The starting design is a 64-residue minibinder, a compact bundle of helices. Its target is a Mov34/MPN/PAD-1 family protein from Alphaproteobacteria, possibly a single domain of it. Every structure here is a computed model, and whether each change helps or hurts binding is likewise a computational prediction that no measurement has confirmed.

Target sequence: MENSKSIKCSLWRWWCICRQLKKRGHGTHESGAFLLGKETGSSKCITSAVYYDDIDPKALSTGIVRLRGGATSEVWRICRENGLQVIADVHTHPGGAGQSNSDKKHPMVSMDGHVALILPHFAEAPFTFSKVGVYRYCGAKTWSSCPSPKLRWFTVWFEVMS
Starting design: MSEKELVKKLMGLSPKEFRKVVKKYAEKEGKDMKEIYEDLSDKEFKEFKKFVINSLLEILKELE

Co-folded model of the target and the binder:
Amino acid sequence: MENSKSIKCSLWRWWCICRQLKKRGHGTHESGAFLLGKETGSSKCITSAVYYDDIDPKALSTGIVRLRGGATSEVWRICRENGLQVIADVHTHPGGAGQSNSDKKHPMVSMDGHVALILPHFAEAPFTFSKVGVYRYCGAKTWSSCPSPKLRWFTVWFEVMS
Amino acid sequence: MSEKELVKKLMGLSPKEFRKVVKKYAEKEGKDMKEIYEDLSDKEFKEFKKFVINSLLEILKELE
Repeated sequence: MENSKSIKCSLWRWWCICRQLKKRGHGTHESGAFLLGKETGSSKCITSAVYYDDIDPKALSTGIVRLRGGATSEVWRICRENGLQVIADVHTHPGGAGQSNSDKKHPMVSMDGHVALILPHFAEAPFTFSKVGVYRYCGAKTWSSCPSPKLRWFTVWFEVMS
Repeated sequence: MSEKELVKKLMGLSPKEFRKVVKKYAEKEGKDMKEIYEDLSDKEFKEFKKFVINSLLEILKELE
């Protein structure tokens, strides 16, 4: 079965997501979200976000994004009720966009083909697409690096290939 | 219209004209995005305009 569909997000929505992640991190700690949406033809379109601190008040409290075991049930309920799926997750780093060992060991979704995005510098500069980290989960706590996102006609594109 | 021509056009819009363009696209994206657009302060809207222009200028550098 083909799993390598492109992911897209409108520039307006991308800016709003980055703005929220920056705001929620207060310039002092990481923040994150599940990015939800639908498949449409040859792509997956991000159409909403569920921020981690909205579903687990302590998710951001230690400086590392971590959800309690039951908190993800709310995301699955939202997806089921609205005909959505988890397209990707995103979180911020204080520095660069490389995956930490903790990021690699604790995927937010443990499914082959899941995509994780990392924003550097607490999401300070979302227009610097070349600094956004894009990673595809390959199972067994292994990951592939994908190209940085590209902007094309007011749409941010993530090319996630196995 | 080329992407270079699009950038020049967007840079030449008055603040009022640019808001009108953004309103059109925000309304197409759904209620949540429309509500965010309606609640933006003037300062926040200027930040978004800068973001759009800088994002497009980054593309133009890659095309050169």

In the modelled complex, the binder lies across a target helix that presents Leu11, Trp12, Arg13, Trp15 and Arg19. Binder helix 1 reaches target Trp153 and Phe154. Helices 2 and 3 gather around Trp12, with Glu29 and Asp32 pairing with the positive charge of Arg13. Helix 4 covers Leu11 and Trp15, then continues to Thr128, Phe129 and Leu151. Each variant below is built on the running best, which at first is this design.

## Variant 1: positions 43 and 59

Q: I only have budget for variants that improve binding. Does glutamate in place of Lys43, together with lysine in place of Ile59, qualify?

A: It qualifies; binding is predicted to go up, and this variant becomes the running best. Both positions are on helix 4. Ile59 rests against target Leu151; Lys59 keeps that contact and adds a hydrogen bond to the Leu151 backbone. Residue 43 has no steady target contact before or after, while nearby Glu44 gains a salt bridge with target Lys23. A plausible reason is that lysine offers both a greasy stem and a polar end, though the two edits are not separated.

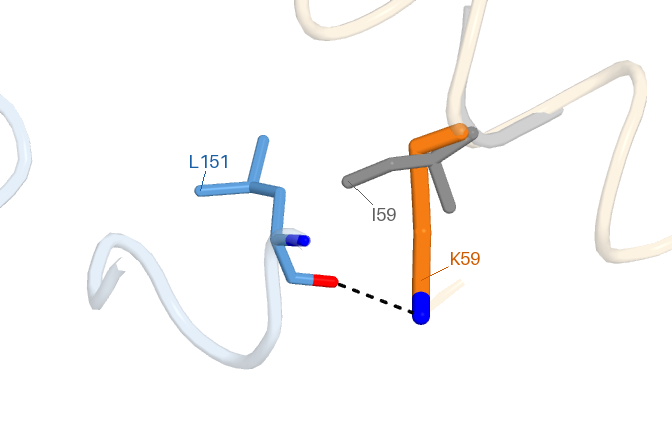
Lysine (orange) in place of Ile59 (gray), beside target Leu151 (blue). Dashes in these pictures mark polar contacts in a single prediction; the text goes by what most predictions agree on, which may be fewer bonds.

## Variant 2: positions 29 and 55

Q: Predict the outcome of tryptophan in place of Glu29, with isoleucine in place of Ser55, on complex formation with the target.

A: Complex formation is predicted to be strongly disfavoured, so the running best stays. On helix 2, Glu29 hydrogen-bonds to target Ser10, touches Trp12 and forms a salt bridge with Arg13. Trp29 keeps only nonpolar contact with Ser10 and Trp12. On helix 4, Ile55 holds Ser55's contact with Phe129 and adds Leu151. The likely cost is the lost negative charge opposite Arg13, but the isoleucine may contribute.

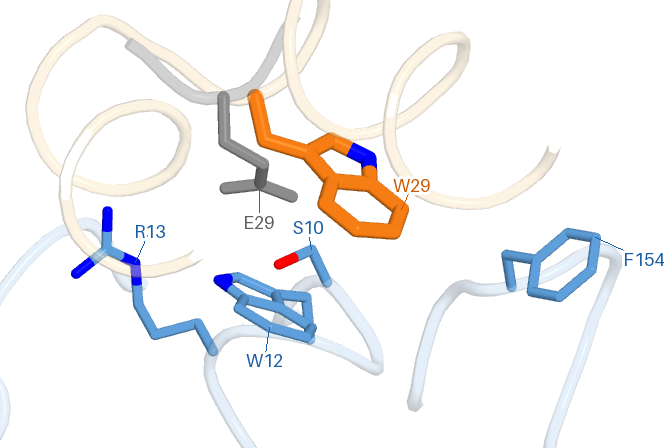
Tryptophan in place of Glu29, with target Ser10, Trp12, Arg13 and Phe154.

## Variant 3: positions 25 and 33

Q: How does glutamine in place of Tyr25, alongside proline in place of Met33, look for binding?

A: Poor; binding is predicted to deteriorate sharply, and the running best is unchanged. Tyr25, on helix 2, lies against target Trp12 and Phe154 and hydrogen-bonds to the backbones of Leu11 and Phe154; Gln25 keeps only the Phe154 packing. Met33, on helix 3, covers Trp12, Arg13 and Cys16, and its own backbone hydrogen-bonds to Trp12. Pro33 has no steady contact at all. Proline tends to disturb helices, which may matter here, but the pair cannot be untangled.

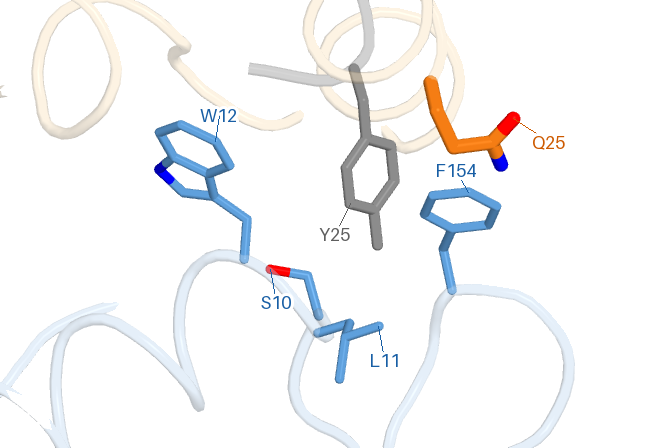
Glutamine in place of Tyr25, with target Ser10, Leu11, Trp12 and Phe154.

## Variant 4: positions 29 and 59

Q: Does tyrosine in place of Glu29, combined with alanine in place of Lys59, confer improved recognition of the target?

A: No, recognition is predicted to worsen, and the running best stands. Tyr29 only grazes target Trp12, giving up the bond to Ser10 and the salt bridge with Arg13. Ala59 still meets Leu151 but is too short to keep lysine's hydrogen bond to its backbone. Glu3 gains a hydrogen bond to Trp153, evidently without making up the difference. Lost polar contacts at both edited positions probably share the blame.

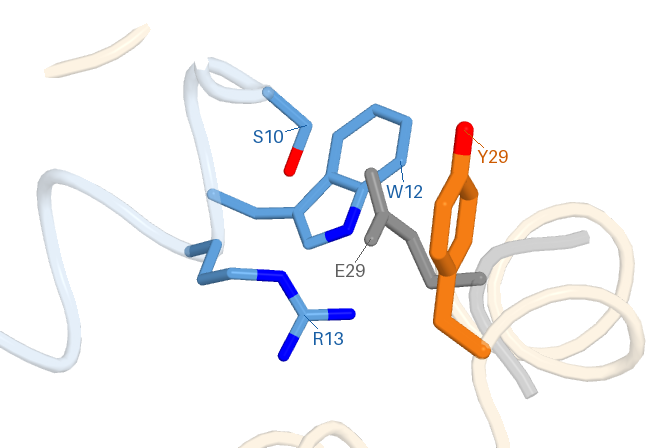
Tyrosine in place of Glu29, with target Ser10, Trp12 and Arg13.

## Variant 5: positions 32 and 44

Q: If proline were placed at both Asp32 and Glu44, would binding to the target suffer?

A: Yes, binding would suffer badly, according to the prediction, and the running best is kept. Asp32, on helix 3, pairs with target Arg13; Glu44, on helix 4, pairs with Arg19 and Lys23. Pro32 makes no steady contact and Pro44 has only faint ones with Trp15 and Arg19. Proline has no charge to offer these basic residues, a likely reason for the drop, although which position matters more is unknown.

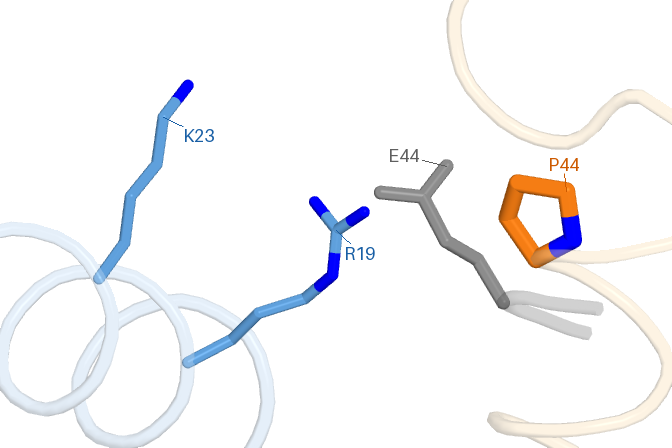
Proline in place of Glu44, with target Arg19 and Lys23.

## Variant 6: positions 36 and 48

Q: In what direction, if any, would leucine in place of both Ile36 and Phe48 move binding to the target?

A: No clear direction; binding is predicted to stay about where it is, and the running best is not replaced. Ile36, on helix 3, touches target Trp12 and Cys16, and Leu36 keeps only Cys16. On helix 4, Leu48 still covers Trp12 and Trp15 as Phe48 does. Val22 gains Trp12, while Glu44 loses Lys23. Since all these side chains are nonpolar, leucine seems a tolerable stand-in, at least when both edits are made.

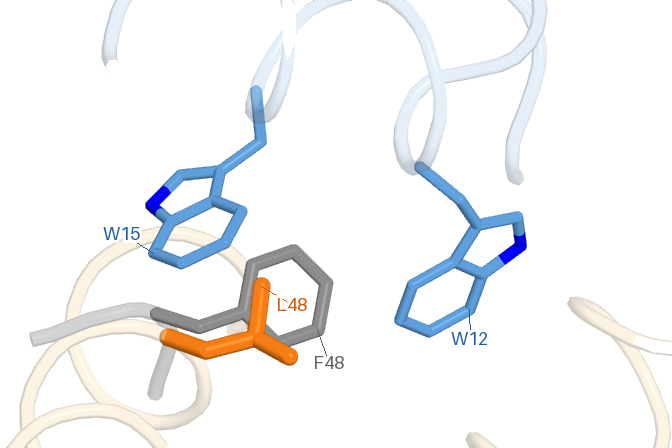
Leucine in place of Phe48, with target Trp12 and Trp15.

## Variant 7: positions 37 and 58

Q: My budget covers only variants that strengthen binding. Does histidine in place of Tyr37, plus leucine in place of Glu58, qualify?

A: It doesn't; binding is predicted to fall a long way, and the running best remains. Tyr37, on helix 3, rests on target Trp12, where His37 makes only slight contact. Glu58, on helix 4, touches Thr128 and hydrogen-bonds to Ser130 and to the Phe129 backbone. Leu58 trades all of that for packing against Phe127. Leucine cannot replace glutamate's hydrogen bonds, which probably hurts, but the histidine's share is unknown.

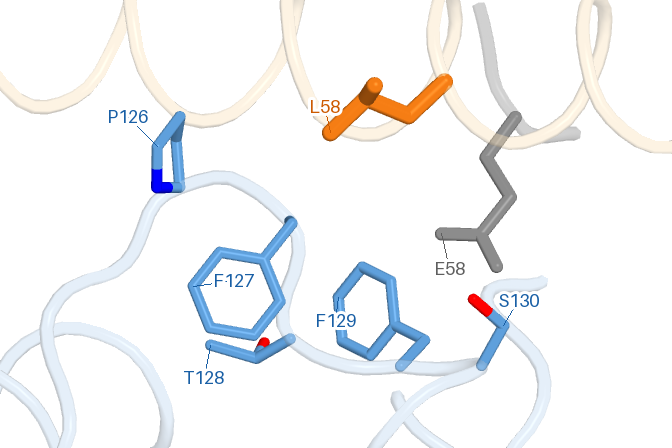
Leucine in place of Glu58, with target Pro126, Phe127, Thr128, Phe129 and Ser130.

## Variant 8: positions 15 and 37

Q: Predict how glutamate in place of Pro15, together with alanine in place of Tyr37, affects complex formation with the target.

A: Complex formation is predicted to be favoured, and this variant becomes the running best. Residue 15, on helix 2, has no steady target contact in either form. Ala37 still rests on target Trp12 despite being much smaller than tyrosine, so the aromatic ring seems dispensable here. Val22 gains contact with Trp12 and Leu56 with Leu151, while Glu29 loses its touch on Trp12. The contacts do not show how the benefit divides between the edits.

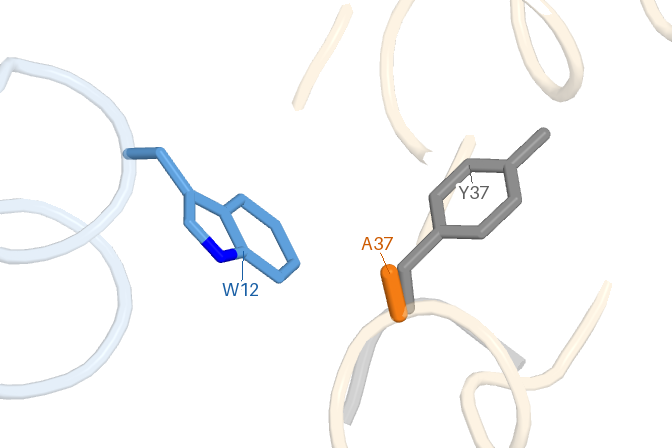
Alanine in place of Tyr37, with target Trp12.

## Variant 9: positions 29 and 52

Q: How does methionine in place of Glu29, with isoleucine in place of Val52, look for binding?

A: Poor; binding is predicted to deteriorate greatly, and the running best holds. Met29 sits against target Ser10 and Trp12 but cannot supply the hydrogen bond to Ser10 or the salt bridge with Arg13 that Glu29 makes. On helix 4, Ile52 touches Leu11 just as Val52 does. Glu3 also loses Trp153. Missing charge at position 29 is again a reasonable suspect, though not an isolated one.

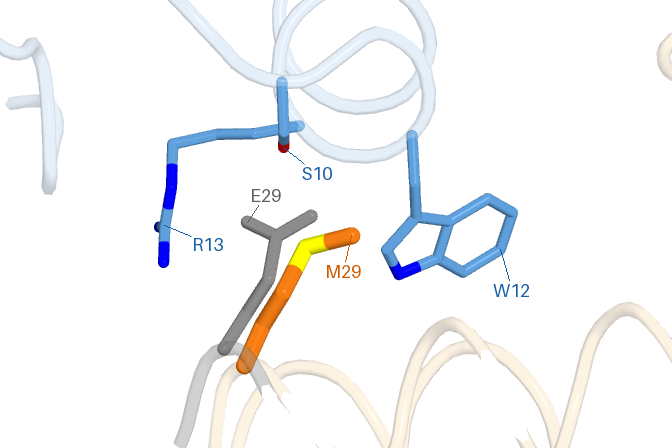
Methionine in place of Glu29, with target Ser10, Trp12 and Arg13.

## Variant 10: positions 26 and 40

Q: Does leucine in place of Ala26, along with tyrosine in place of Leu40, confer improved recognition of the target?

A: No, recognition is predicted to worsen severely, and the running best stays. On helix 2, Leu26 touches target Trp12 as Ala26 does. In the loop before helix 4, Leu40 covers Trp12, Trp15 and Arg19; Tyr40 loses Trp12 but gains hydrogen bonds to Trp15 and Arg19. Ala37 also loses Trp12. The contacts do not account for so large a drop; the added bulk at one or both positions may be poorly accommodated.

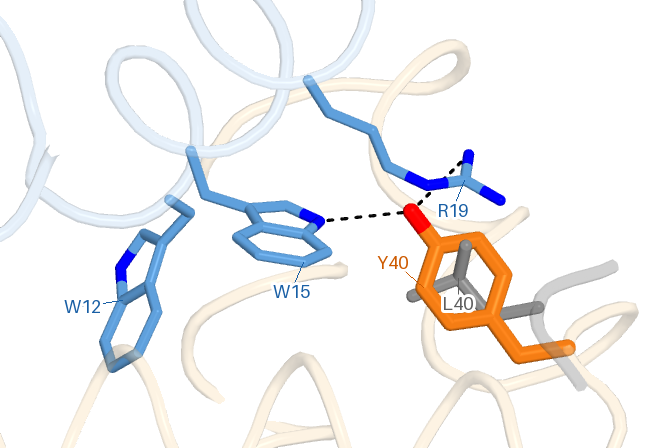
Tyrosine in place of Leu40, with target Trp12, Trp15 and Arg19.

## Variant 11: positions 6 and 37

Q: If lysine replaced Leu6 and tyrosine replaced Ala37, would binding to the target suffer?

A: Yes, binding is expected to suffer, and the running best is kept. Leu6, on helix 1, lies against target Trp153 and Phe154; Lys6 keeps only Trp153. Tyr37, a return to the starting residue, still meets Trp12. Leu10 gains Trp153 and Val21 gains Phe154, but Glu3 loses Trp153 and Leu56 loses Leu151. A charged lysine probably suits this aromatic patch less well than leucine, with the tyrosine's effect left open.

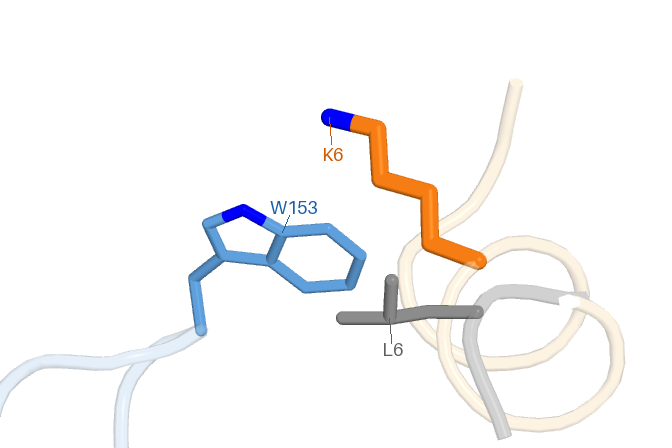
Lysine in place of Leu6, with target Trp153 and the old binder laid onto the new pose.

## Variant 12: positions 22 and 55

Q: In what direction, if any, would alanine in place of Val22 and glutamate in place of Ser55 move binding to the target?

A: Downward, by prediction, so the running best does not change. Ala22, on helix 2, still touches target Trp12 and gains a hydrogen bond to it from its own backbone. Glu55 keeps Ser55's contact with Phe129, adds Thr128, and hydrogen-bonds to the Phe129 backbone. The edited positions therefore look no poorer. Elsewhere, Leu6 loses Phe154, Ile36 loses Trp12 and Lys59 loses its packing against Leu151; these losses may outweigh the local gains.

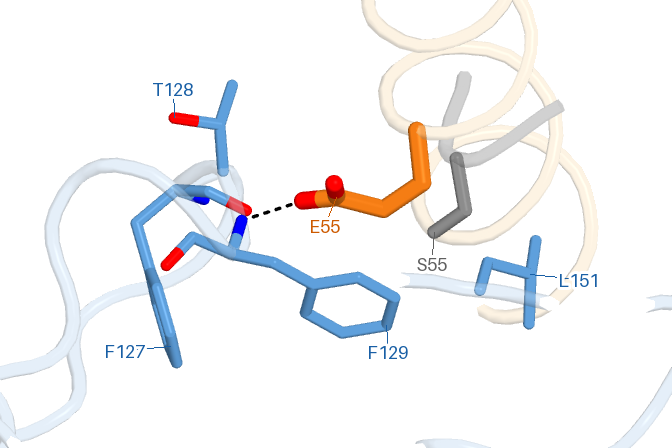
Glutamate in place of Ser55, with target Phe127, Thr128, Phe129 and Leu151.

## Variant 13: positions 26 and 59

Q: Only variants that raise binding are worth paying for. Does phenylalanine in place of Ala26, with leucine in place of Lys59, qualify?

A: It doesn't; binding is predicted to drop heavily, and the running best remains. Phe26 touches target Trp12 and adds Cys16, yet Val22 and Ile36 both lose Trp12. Leu59 still packs against Leu151 but has no polar group to hydrogen-bond with its backbone, as Lys59 does. Tyr25 also loses its bond to the Phe154 backbone. The bulky ring at position 26 may displace its neighbours, but the leucine could be responsible too.

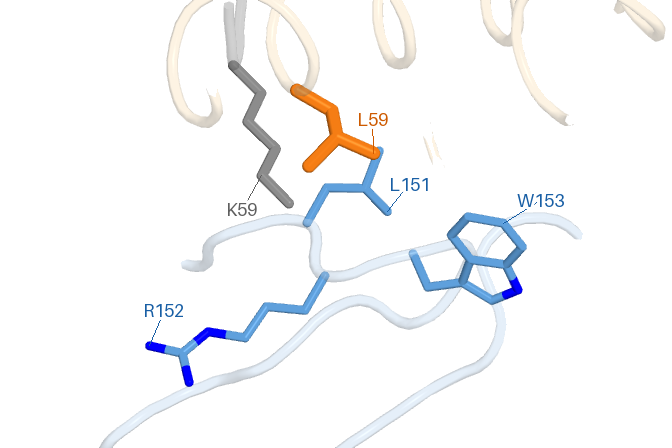
Leucine in place of Lys59, with target Leu151, Arg152 and Trp153.

## Variant 14: positions 33 and 56

Q: Predict what tryptophan in place of Met33, together with tyrosine in place of Leu56, does to complex formation with the target.

A: Complex formation is predicted to be heavily disfavoured, and the running best stands. Met33's contacts with target Trp12, Arg13 and Cys16 vanish, as Trp33 finds no steady partner. On helix 4, Tyr56 keeps Leu151 and gains hydrogen bonds to the backbones of Trp153 and Phe154. Glu29 loses its salt bridge with Arg13, though Glu35 picks one up. Tryptophan is probably too large for methionine's place, but the pairing leaves doubt.

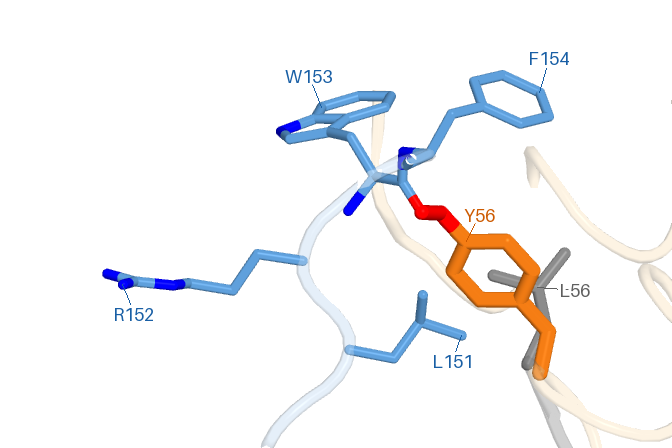
Tyrosine in place of Leu56, with target Leu151, Arg152, Trp153 and Phe154.

## Variant 15: positions 3 and 25

Q: How does isoleucine in place of Glu3, with glutamate in place of Tyr25, look for binding?

A: Promising: binding is predicted to improve, and this variant becomes the running best. Curiously, both positions lose their steady target contacts. Glu3, on helix 1, touches target Trp153 beforehand; Tyr25 touches Ser10, Trp12 and Phe154 and hydrogen-bonds to the Phe154 backbone. Ile3 and Glu25 replace none of this. The contacts do not explain the gain, nor which edit brings it, but they suggest these particular interactions are not essential.

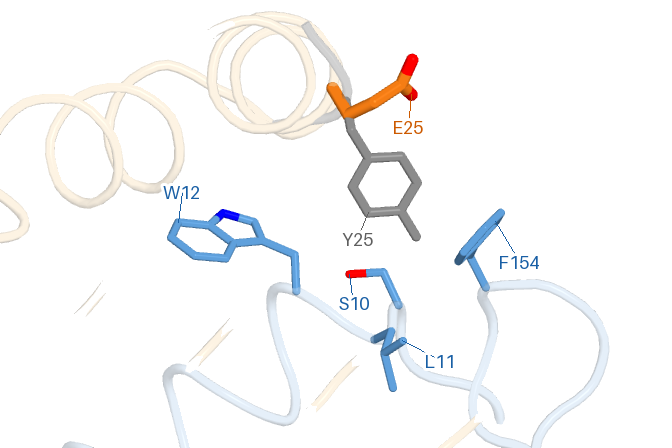
Glutamate in place of Tyr25, with target Ser10, Leu11, Trp12 and Phe154.

## Variant 16: positions 29 and 40

Q: Does glutamine in place of Glu29, paired with glutamate in place of Leu40, confer improved recognition of the target?

A: No, recognition is predicted to worsen, and the running best stays. Gln29 keeps the hydrogen bond to target Ser10, and its backbone bonds to Arg13, but a neutral side chain cannot maintain the salt bridge. Glu40 loses all of Leu40's contacts with Trp12, Trp15 and Arg19. Phe45 and Glu47 pick up Trp12 and Trp15 respectively. Both edits remove something useful, so either could be to blame.

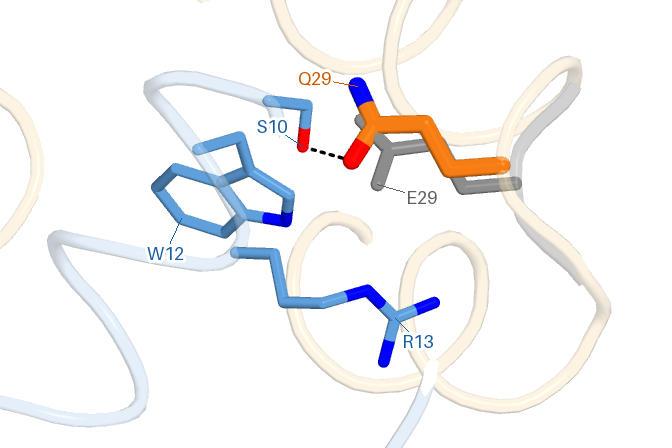
Glutamine in place of Glu29, with target Ser10, Trp12 and Arg13.

## Variant 17: positions 44 and 55

Q: If alanine replaced Glu44 and aspartate replaced Ser55, would binding to the target suffer?

A: Yes, the prediction is that binding would suffer, and the running best is retained. Ala44 has only weak contact with target Trp15 and Arg19, where Glu44 forms a salt bridge with Arg19. Asp55 leaves Phe129 for Leu11, and Phe51 loses Phe129 as well. A new salt bridge between Lys28 and target Glu159 does not rescue the design. Losing the charge opposite Arg19 is a likely factor, alongside the change at 55.

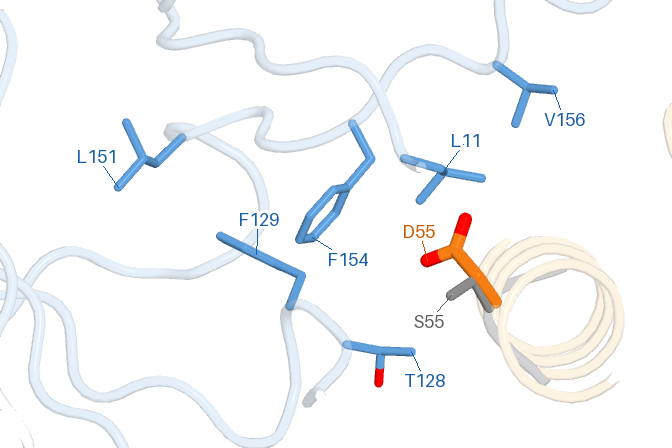
Aspartate in place of Ser55, with target Leu11, Thr128, Phe129, Leu151, Phe154 and Val156.

## Variant 18: positions 6 and 48

Q: In what direction, if any, would aspartate in place of Leu6 and methionine in place of Phe48 move binding to the target?

A: Sharply downward, by prediction, so the running best holds. Asp6 gives up target Phe154 for a salt bridge with Arg152, packing against Trp153 and a hydrogen bond to its backbone. Met48 keeps Trp12 and Trp15 and adds Leu11. The whole binder shifts, and Ile36 loses Cys16. The contact changes alone do not explain the fall; a charged residue in a largely nonpolar spot is one possible cause.

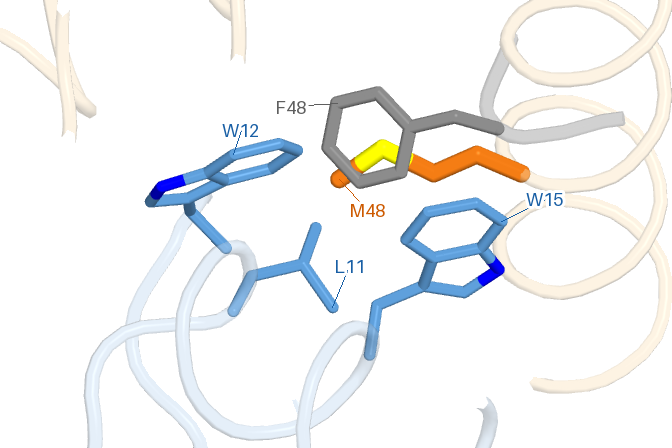
Methionine in place of Phe48, with target Leu11, Trp12 and Trp15.

## Variant 19: positions 33 and 37

Q: I can fund only variants that bind better. Does serine in place of Met33, together with glutamine in place of Ala37, qualify?

A: It doesn't; binding is predicted to go down by a wide margin, and the running best is unchanged. Ser33 keeps just a trace of contact with target Arg13, losing Trp12 and Cys16. Gln37 loses Ala37's contact with Trp12. The binder shifts, bringing Ile36 to Arg13 and Glu44 into packing contact with Arg19. Small or polar side chains probably cover Trp12 less well, though the two edits are inseparable.

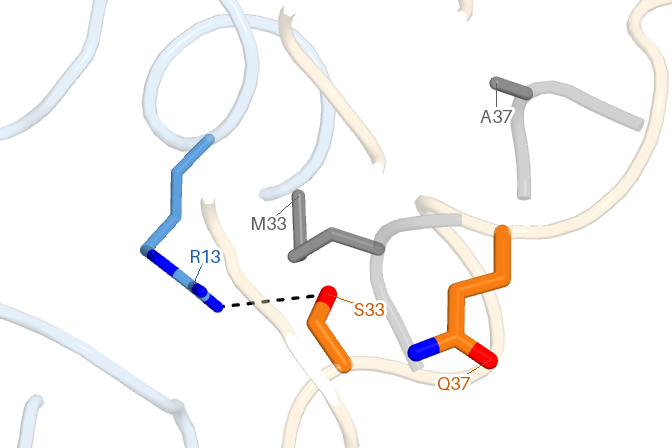
Serine in place of Met33 and glutamine in place of Ala37, with target Arg13 and the old binder laid onto the new pose.

## The best design

The overall best is the variant with isoleucine at 3 and glutamate at 25. It also carries the earlier edits: glutamate at 15 and 43, alanine at 37 and lysine at 59. It is predicted to bind far better than the starting design.

Final design: MSIKELVKKLMGLSEKEFRKVVKKEAEKEGKDMKEIAEDLSDEEFKEFKKFVINSLLEKLKELE

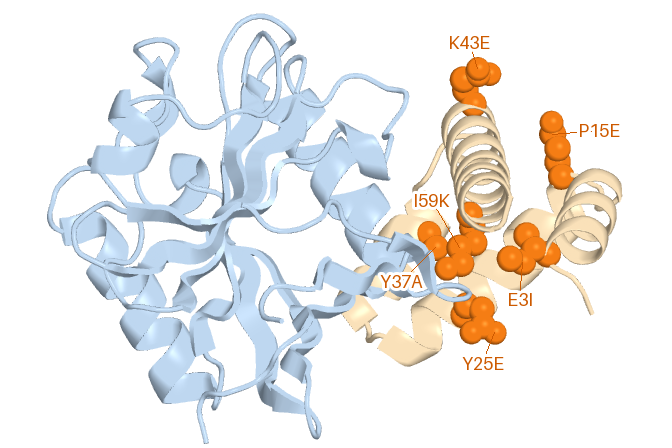
The whole final complex, with the target pale blue, the binder pale orange, and the side chains that differ from the start as orange spheres.

## What this target wants from a binder

The predictions favor a nonpolar surface over target Trp12 and Trp15, edged with negative charge. Met33 is central: proline, tryptophan and serine there all accompany large losses. Ala26 is best left small, since leucine and phenylalanine both do badly. Leu40 also seems worth keeping, while Ile36 and Phe48 tolerate leucine together.

Acidic side chains suit the basic residues. Glu29 faces Ser10 and Arg13, and none of its four replacements, even glutamine, helps. Asp32 opposite Arg13 and Glu44 opposite Arg19 also look valuable.

At the edges, a nonpolar residue at 6 suits Phe154 better than lysine or aspartate does. Lysine at 59 meets Leu151 with both packing and a hydrogen bond, and serine at 55 outlasts isoleucine, glutamate and aspartate. Tyrosine is not needed at 25 or 37; alanine at 37 is enough.

What to avoid, then, is proline at the helix 3 and 4 contact positions, extra bulk at 26, and neutral side chains opposite the arginines. New contacts alone are no guarantee, as several variants gain them and still fare worse. Because every variant carries two edits, these lessons are inferences about positions, not proof of any single edit's effect.